# Design review: a nanobody against a PqqD family protein

The target is a PqqD family protein from Archaea, possibly one domain of a longer chain.

Target sequence: MCDLMNLIELENHPLARAVPLKMPVEFYVDGEIGPHPSLPEVTGKIVTIVIEKKFNKFERVLAKIFRAPPHLKRVLDHKNSLLWELIDGDRDFLSICRYMDQTYNEDVAPVGQRVAMGLKTFERLRLIRIYYREEE

Starting nanobody, the first working design: QVQLQESGGGLVQAGGSLRLSCAASGSISSYDSMGWYRQAPGKQREFVAISFDGYEWYAGSVKGRFTISRDNAKNTVYLQMNSLEPEDTAVYYCNVLTESDNYWGQGTQVTVSA

Here is the predicted structure of the unmutated complex.
């Protein structure tokens, strides 16, 4: 089903003025190219985010003994990979929703809430910060 | 699988109040979206209210009159409808949106008489 919310309802969304910005985390793209808009910074590939493990002193000793890797990898699906690639510190929530809807249509319906859930998940994981654009 | 059961609909005079409830069977996290949509005869289904991650979001037409709340321990979302108007007459649907899935209830009728 297509997005059940019109543009006016999205403009009233709690995130309507939100502008997400990536934190300085390591990530890379590879794999199959999925649907994506023609934007220079968007590849349509799968994004893998590399997250450094935070060990306490005891855990660091155990990790060295057992040669545990210091990083975790989070492989995003195609939709969340596109969402990640659309985050540039300038593009706002509404613009991101339009690109996601145009690309995935009913697969991301309702797009406003799907994008909101994705952005808040990235924020919870400290992968992005969300800034709010000031009124002019 | 998540199954949704609405209750609390009925007939009420204008100015009256009703409280809708929707219980979800299955695993729902506090980060999943729970909310309400409605469909009046001959109209498209429209957004009413959503509760998501501590946020509450309302359609302009119901803001100030309706209040959404949820009890995550019971996997239940509520819609307190006050100052009801005949234009609120519709079938009200519960909606749960998880990371991977979108679930709808069968609906409960709310009829507001003049």
């Amino acid at each position: 089903m297509c997005d059940l919310m019109n543009l006016i309802e999205l403009e009233n969304h709690p995130l309507a003025r939100a502008v997400p910005l990536k934190m300085p985390v390591e990530f890379y793209v590879d794999g199959e190219i999925g649907p994506h808009p023609s934007l220079p910074e968007v590849t349509g590939k799968i994004v893998t985010i590399v997250i450094e493990k935070k060990f306490n002193k005891f855990e660091r000793v155990l990790a060295k003994i057992f040669r545990a890797p210091p990083h975790l990898k989070r492989v995003l699906d195609h939709k969340n990979s596109l969402l990640w690639e659309l985050i540039d510190g300038d593009r706002d929530f509404l613009s991101i929703c339009r690109y996601m809807d145009q690309t995935y249509n009913e697969d991301v319906a309702p797009v406003g809430q799907r994008v909101a859930m994705g952005l808040k998940t990235f924020e919870r994981l400290r992968l992005i910060r969300i800034y709010y654009r000031e009124e002019e | 699988q998540v199954q949704l059961q609405e209750s609390g609909g009925g007939l009420v005079q204008a100015g009256g109040s009703l409280r809708l409830s929707c219980a979800a069977s299955g695993s729902i996290s506090s980060y999943d979206s729970m909310g309400w949509y409605r469909q009046a005869p001959g109209k498209q289904r429209e957004f009413v209210a959503i509760s998501f991650d501590g946020y509450e979001w309302y359609a302009g037409s119901v803001k100030g009159r309706f209040t959404i709340s949820r009890d995550n321990a019971k996997n239940t979302v509520y819609l307190q409808m006050n100052s009801l108007e005949p234009e609120d007459t519709a079938v009200y649907y519960c909606n749960v949106l998880t990371e991977s899935d979108n679930y709808w209830g069968q609906g409960t009728q709310v009829t507001v008489s003049a």

No binding has been measured for anything described here; structures and outcomes alike are computed. Residues are numbered sequentially along each chain shown, not by an antibody scheme.

## 1. F52H and L97V

This variant changes two of the binder's loops. In CDR2, Phe52 lies against the target's Gln113, Ala116, Met117 and Lys120. In CDR3, Leu97 contacts the target's Pro110, Gln113, Arg114 and Met117.

With F52H and L97V in place, predicted binding falls sharply. The working design stays as it was. The model does not settle on a placement for His52 or Val97, so no new contacts can be read. One possible reason is that both substitutions reduce nonpolar bulk, but the pair cannot be separated.

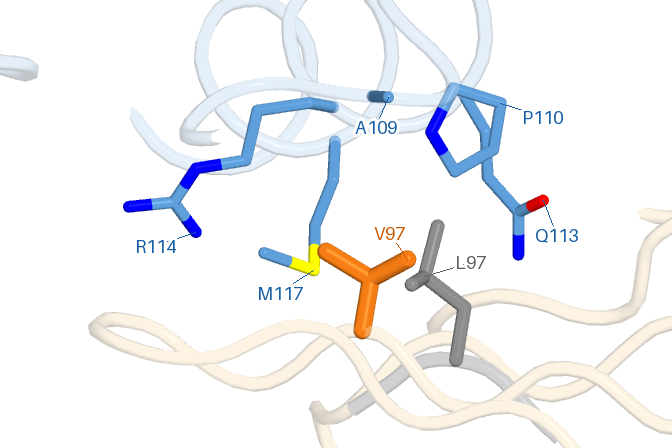
Close-up of L97V, with the old side chain in gray, the new one in orange and the target's residues, including Pro110, Gln113, Arg114 and Met117, in blue. Dashes in these pictures mark polar contacts in a single prediction; the description keeps to bonds found in a majority of the models.

## 2. Y31L, F52H and S100T

F52H appears again, now with two other substitutions. The binder's Tyr31, in CDR1, rests on the target's Arg124. Phe52 has the contacts described above, and Ser100, in CDR3, has no steady contact with the target.

Given Y31L, F52H and S100T, the model would expect binding that is greatly diminished. The working design is unchanged. Again the variant has no reliable placement. F52H is common to both variants so far, and histidine is more polar than phenylalanine, which may suit Ala116 and Met117 poorly. Neither variant tests it alone.

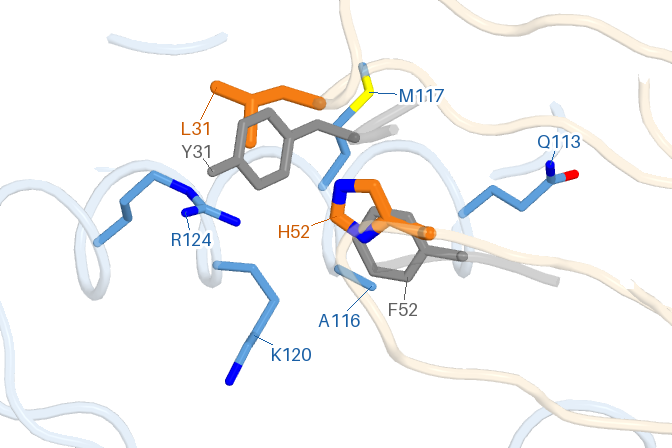
Close-up of F52H and Y31L near the target's Gln113, Ala116, Met117, Lys120 and Arg124.

## 3. S30D and Y31L

Both substitutions are in CDR1. The binder's Ser30 makes no steady contact, while its neighbor Tyr31 lies against the target's Arg124.

The S30D and Y31L form of the binder is predicted to grip the target more tightly, and it becomes the working design. Asp30 now forms a salt bridge with Arg124, and Leu31 reaches both Lys120 and Arg124. Elsewhere, the binder's Asp53 gains a salt bridge with Lys120, Tyr55 gains a hydrogen bond to Tyr132, and Phe52 gains His13 but loses Met117 and Lys120. Ser33 loses Gln113. A likely contributor is the new acidic charge facing a basic arginine, though Y31L arrives with it.

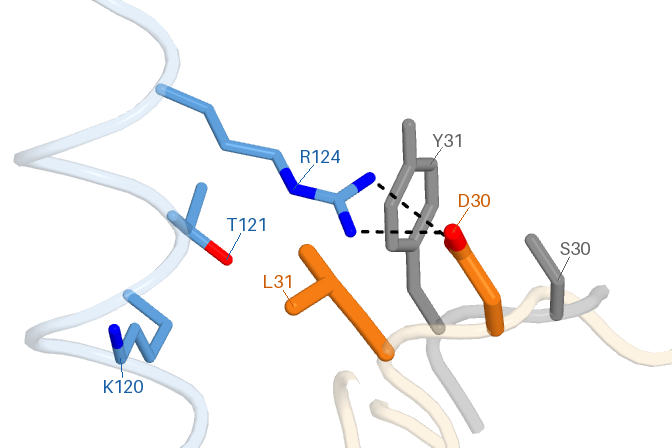
Close-up of Y31L and S30D beside the target's Lys120, Thr121 and Arg124.

## 4. D53A and Y58H

Two CDR2 positions change. The binder's Asp53 forms salt bridges with the target's Lys120 and Arg124. Tyr58 makes only slight contact with Glu9 and Asn12.

Looking at D53A and Y58H, the predicted binding verdict is favorable, and the variant becomes the working design. Ala53 still touches Lys120 but has no charge to offer it. His58 stays close to Glu9 alone, and Leu31 gains contact with Thr121. The contacts do not explain this gain, since salt bridges are lost and little visibly replaces them.

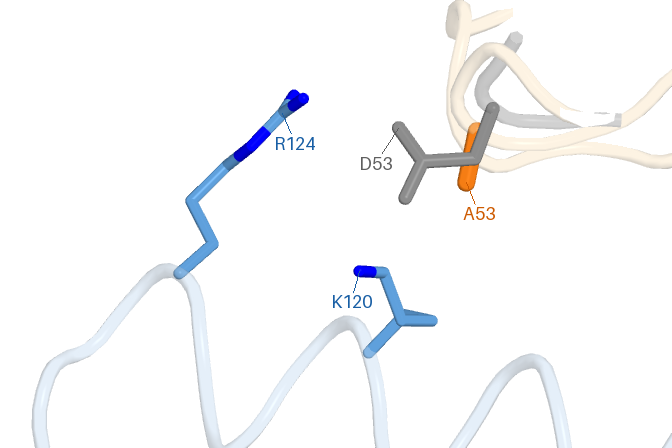
Close-up of D53A facing the target's Lys120 and Arg124.

## 5. E56W and W57T

An aromatic ring is added at one CDR2 position and removed from the next. The binder's Glu56 only grazes the target's Pro14. Trp57 is far more engaged: it touches Met5, Glu9, Leu10, His13, Pro14 and Gln113, and its side chain hydrogen-bonds to the backbone of Glu9.

With E56W and W57T in place, binding is predicted to fall by a wide margin, so the working design is kept. Neither new residue is placed with confidence. Threonine is much smaller than tryptophan and probably cannot cover the same surface, though E56W may also contribute.

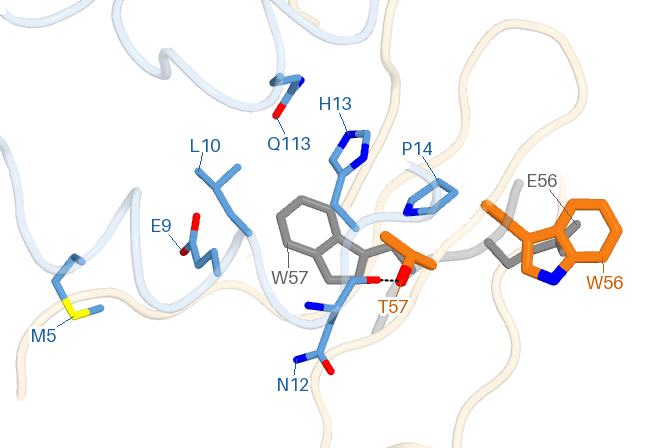
Close-up of W57T and E56W near the target's Glu9, Leu10, His13 and Pro14.

## 6. L31Y and E99V

Position 31 returns to its starting residue while a CDR3 position changes. The binder's Leu31 touches the target's Lys120, Thr121 and Arg124. Glu99 hydrogen-bonds to Arg114 through its backbone.

Given L31Y and E99V, the model would expect binding that is much diminished. The working design carries on unchanged. Tyr31 keeps Lys120 and Arg124 but loses Thr121, and Val99 keeps the backbone hydrogen bond. These small differences do not account for so large a drop. The loss of Glu99's negative charge near a basic arginine may play a part.

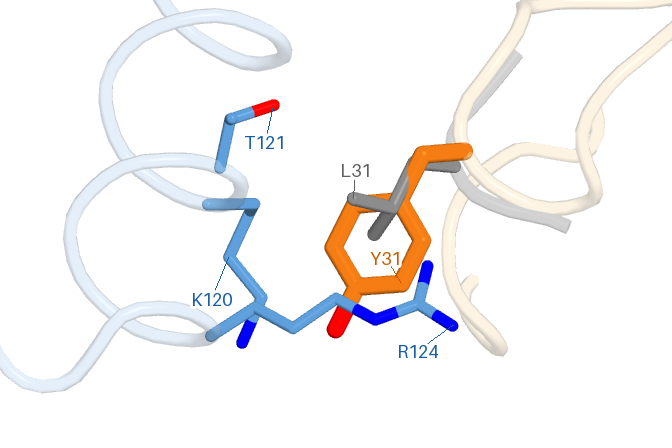
Close-up of L31Y beside the target's Lys120, Thr121 and Arg124.

## 7. F52Y, A59S and N102Y

The binder's Phe52 now contacts the target's His13, Gln113 and Ala116. Ala59, also in CDR2, lightly touches Glu9, and Asn102 in CDR3 lightly touches Pro110 and Arg114.

The F52Y, A59S and N102Y form of the binder is predicted to grip the target far less tightly, and the working design stands. No dependable placement emerges for any of the three new residues. Tyrosine keeps the aromatic ring but adds a polar hydroxyl, which may be unwelcome at position 52. The other two substitutions leave that uncertain.

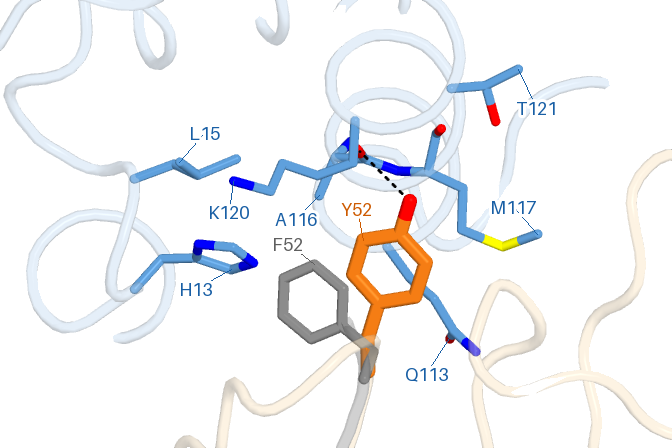
Close-up of F52Y near the target's His13, Gln113, Ala116, Met117 and Lys120.

## 8. Y55L, S100E and N102S

The binder's Tyr55, in CDR2, touches the target's Pro14, Leu15 and Lys120, with hydrogen bonds to Lys120 and Tyr132. In CDR3, Ser100 lightly meets Arg114, and Asn102 lightly meets Pro110 and Arg114.

Looking at Y55L, S100E and N102S, the binding verdict is favorable by prediction, and this variant becomes the working design. Leu55 keeps only Pro14, while Glu100 and Ser102 both sit lightly by Arg114. Ser33 regains Gln113 and Phe52 regains Lys120. An acidic Glu100 near a basic arginine is a plausible help, but the three substitutions are not separated.

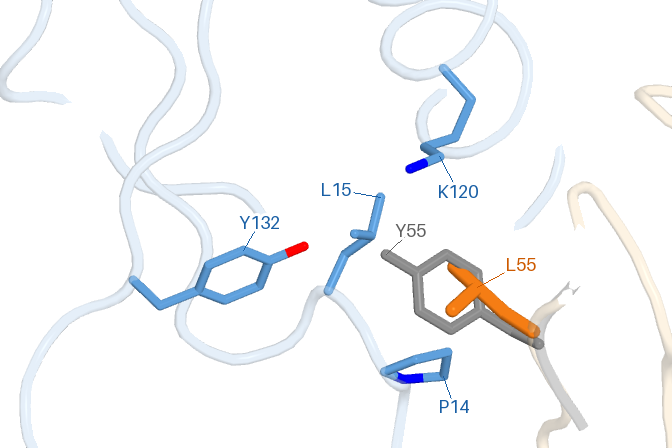
Close-up of Y55L near the target's Pro14, Leu15, Lys120 and Tyr132.

## 9. L31D, F52E and W57T

Three large side chains are replaced. The binder's Leu31 touches the target's Lys120, Thr121 and Arg124. Phe52 touches His13, Gln113, Ala116, Met117 and Lys120. Trp57 covers Glu9, Leu10, His13 and Pro14 and hydrogen-bonds to the backbone of Glu9.

With L31D, F52E and W57T in place, predicted binding drops steeply, and the working design remains. The model offers no trustworthy placement. Acidic residues might have been expected to suit Lys120 and Arg124, but any such benefit does not outweigh the combined loss, probably because so much nonpolar surface disappears.

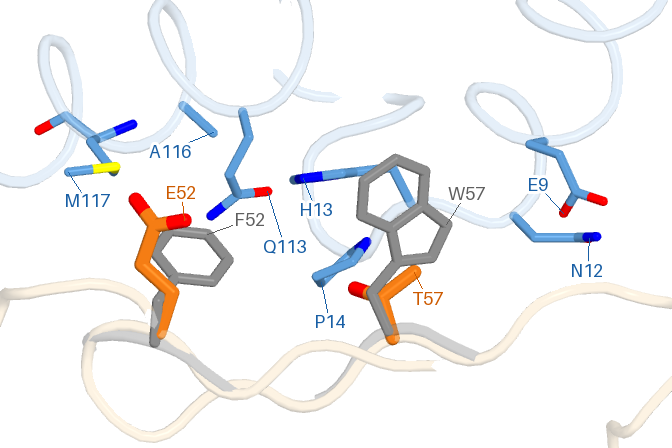
Close-up of F52E and W57T, laid onto the earlier design's pose, near the target's Glu9, His13, Gln113 and Met117.

## 10. D30S, L97F and D101E

The binder's Asp30 holds the salt bridge with the target's Arg124. Leu97 contacts Pro110, Gln113, Arg114 and Met117, and Asp101 lightly touches Arg114.

Given D30S, L97F and D101E, the model would expect binding that is severely diminished, so the working design is retained. Ser30 manages a hydrogen bond to Arg124. Phe97 trades Pro110 for Ala109, and Glu101 has no steady contact. Trp57 gains Gln113, but Ser33 loses it, Phe52 loses Lys120, and Thr98 loses its backbone hydrogen bond to Arg114. Uncharged serine cannot replace the salt bridge, which may be part of the cause.

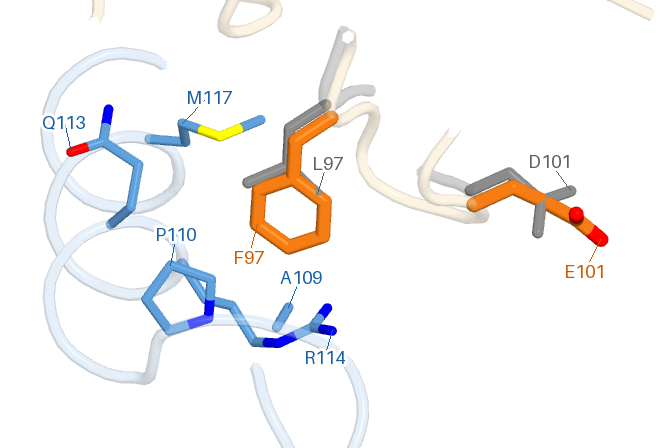
Close-up of L97F and D101E near the target's Ala109, Pro110, Gln113, Arg114 and Met117.

## 11. F52Y and L97G

The binder's Phe52 and Leu97 both touch the target's Gln113 and Met117. Phe52 also reaches His13, Ala116 and Lys120, and Leu97 reaches Pro110 and Arg114.

The F52Y and L97G form of the binder grips the target much less tightly, according to the model. The working design is unaltered. The new residues have no settled position. Glycine has no side chain to replace leucine's contacts, a likely cost, while F52Y may add its own.

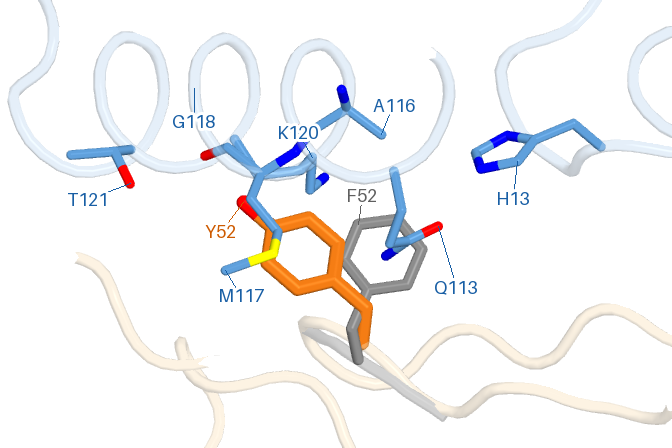
Close-up of F52Y, laid onto the earlier design's pose, near the target's His13, Gln113, Ala116, Met117 and Lys120.

## 12. F52E and L55K

Both substitutions put a charge in CDR2. The binder's Phe52 has the same five target neighbors as before, and Leu55 rests on the target's Pro14.

Looking at F52E and L55K, the predicted binding verdict is strongly unfavorable. The working design holds. No clear placement is found for either residue. Charged side chains are likely poor replacements for nonpolar ones beside Ala116, Met117 and Pro14.

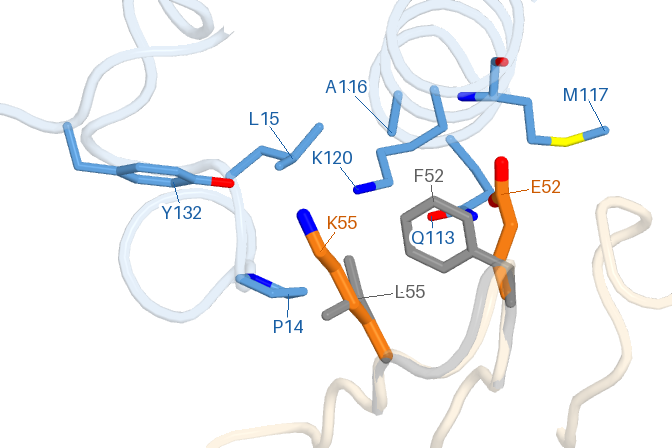
Close-up of F52E and L55K, laid onto the earlier design's pose, near the target's Pro14, Ala116, Met117 and Lys120.

## 13. L31Y and F52K

L31Y returns, this time with a basic residue at position 52. The binder's Leu31 touches the target's Lys120, Thr121 and Arg124, and Phe52 also borders Lys120.

With L31Y and F52K in place, binding is expected to fall heavily, leaving the working design as it was. The variant's pose is unresolved. Lys52 would bring a positive charge toward the target's own Lys120, a probable source of repulsion.

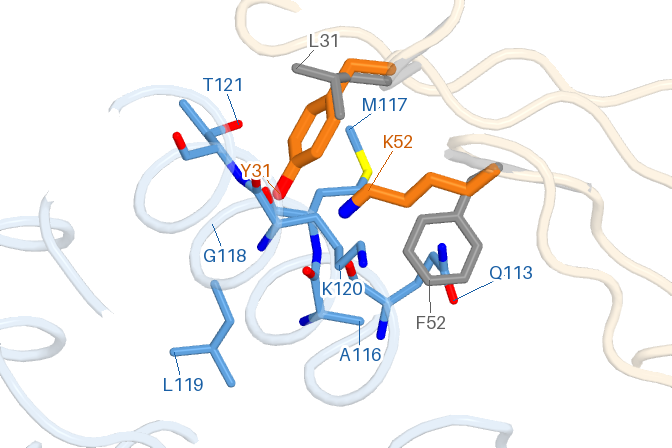
Close-up of F52K and L31Y, laid onto the earlier design's pose, near the target's Gln113, Met117, Lys120 and Thr121.

## 14. D30Q and I50L

The binder's Asp30 forms its salt bridge with the target's Arg124, and Ile50, in CDR2, touches Gln113.

Given D30Q and I50L, the model would expect binding that is diminished, and the working design is kept. Gln30 only brushes Arg124, while Leu50 still touches Gln113. Glutamine is close to aspartate in character but lacks its charge, so the lost salt bridge is the likelier cause, though I50L is not excluded.

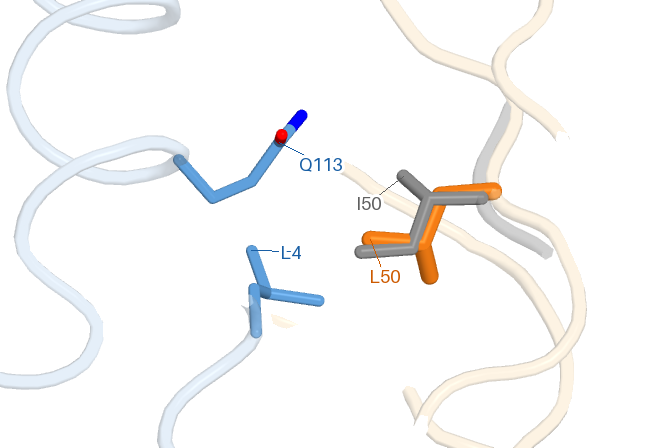
Close-up of I50L near the target's Leu4 and Gln113.

## 15. L31I and L97D

One substitution is subtle, the other drastic. The binder's Leu31 touches the target's Lys120, Thr121 and Arg124. Leu97 contacts Pro110, Gln113, Arg114 and Met117.

The L31I and L97D form of the binder is predicted to grip the target far less tightly, and the working design stays. Neither residue finds a firm placement. Asp97 could in principle attract Arg114, but a charge is probably a poor match for Pro110 and Met117.

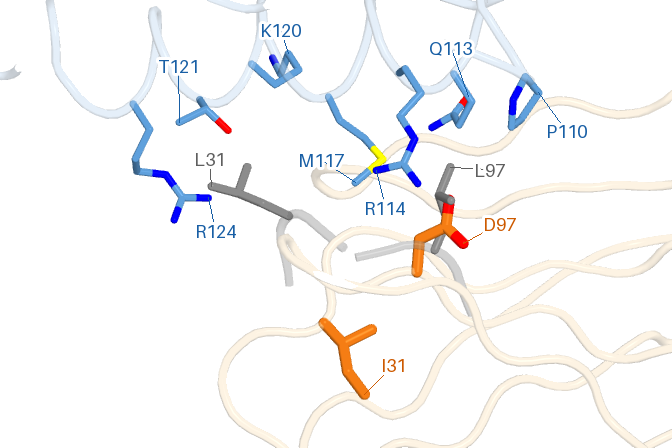
Close-up of L97D and L31I, laid onto the earlier design's pose, near the target's Pro110, Arg114, Met117, Lys120 and Arg124.

## The final design

The best design overall is the variant with Y55L, S100E and N102S, which also carries S30D, Y31L, D53A and Y58H from earlier. It is predicted to bind far better than the starting nanobody, and its interface is modelled with confidence.

Final sequence: QVQLQESGGGLVQAGGSLRLSCAASGSISDLDSMGWYRQAPGKQREFVAISFAGLEWHAGSVKGRFTISRDNAKNTVYLQMNSLEPEDTAVYYCNVLTEEDSYWGQGTQVTVSA

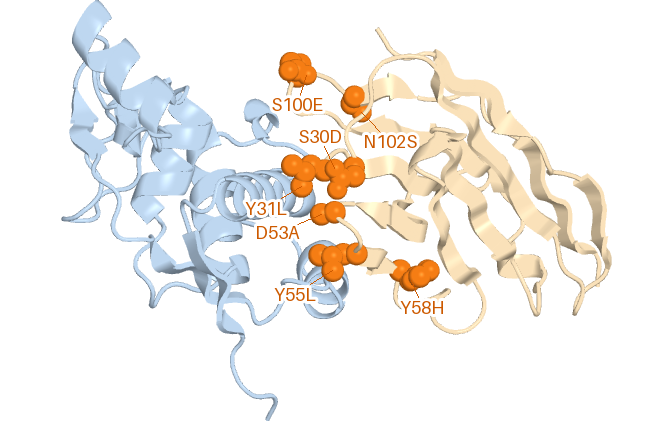
The whole final complex, with the target in pale blue, the binder in pale orange and the side chains that differ from the start as orange spheres.

## What this target wants from a binder

The predictions favor a nonpolar core flanked by acidic charge. At the core, binder position 52 favors phenylalanine against the target's Gln113, Ala116 and Met117: every variant with histidine, tyrosine, glutamate or lysine there fares far worse. Position 97 favors leucine, with valine, phenylalanine, glycine and aspartate all in much weaker variants. Position 57 favors tryptophan over Glu9, Leu10, His13 and Pro14; both variants with threonine fall sharply. All these substitutions came in company, so the patterns are suggestive rather than proven.

At the edge, position 30 favors aspartate, whose charge suits Arg124; serine and glutamine both appear in weaker variants. Position 31 favors leucine, though it was never tested alone. Alanine at 53 and leucine at 55 belong to improved variants, but neither has been shown to cause the gain. Glutamate at 99 and 100 is worth keeping near Arg114, with the same caution.

The predictions advise against polar or charged side chains at 52 and 97, a small residue at 57, and the loss of the acid at 30. They also leave a useful open question: testing these substitutions one at a time would show which of them matter.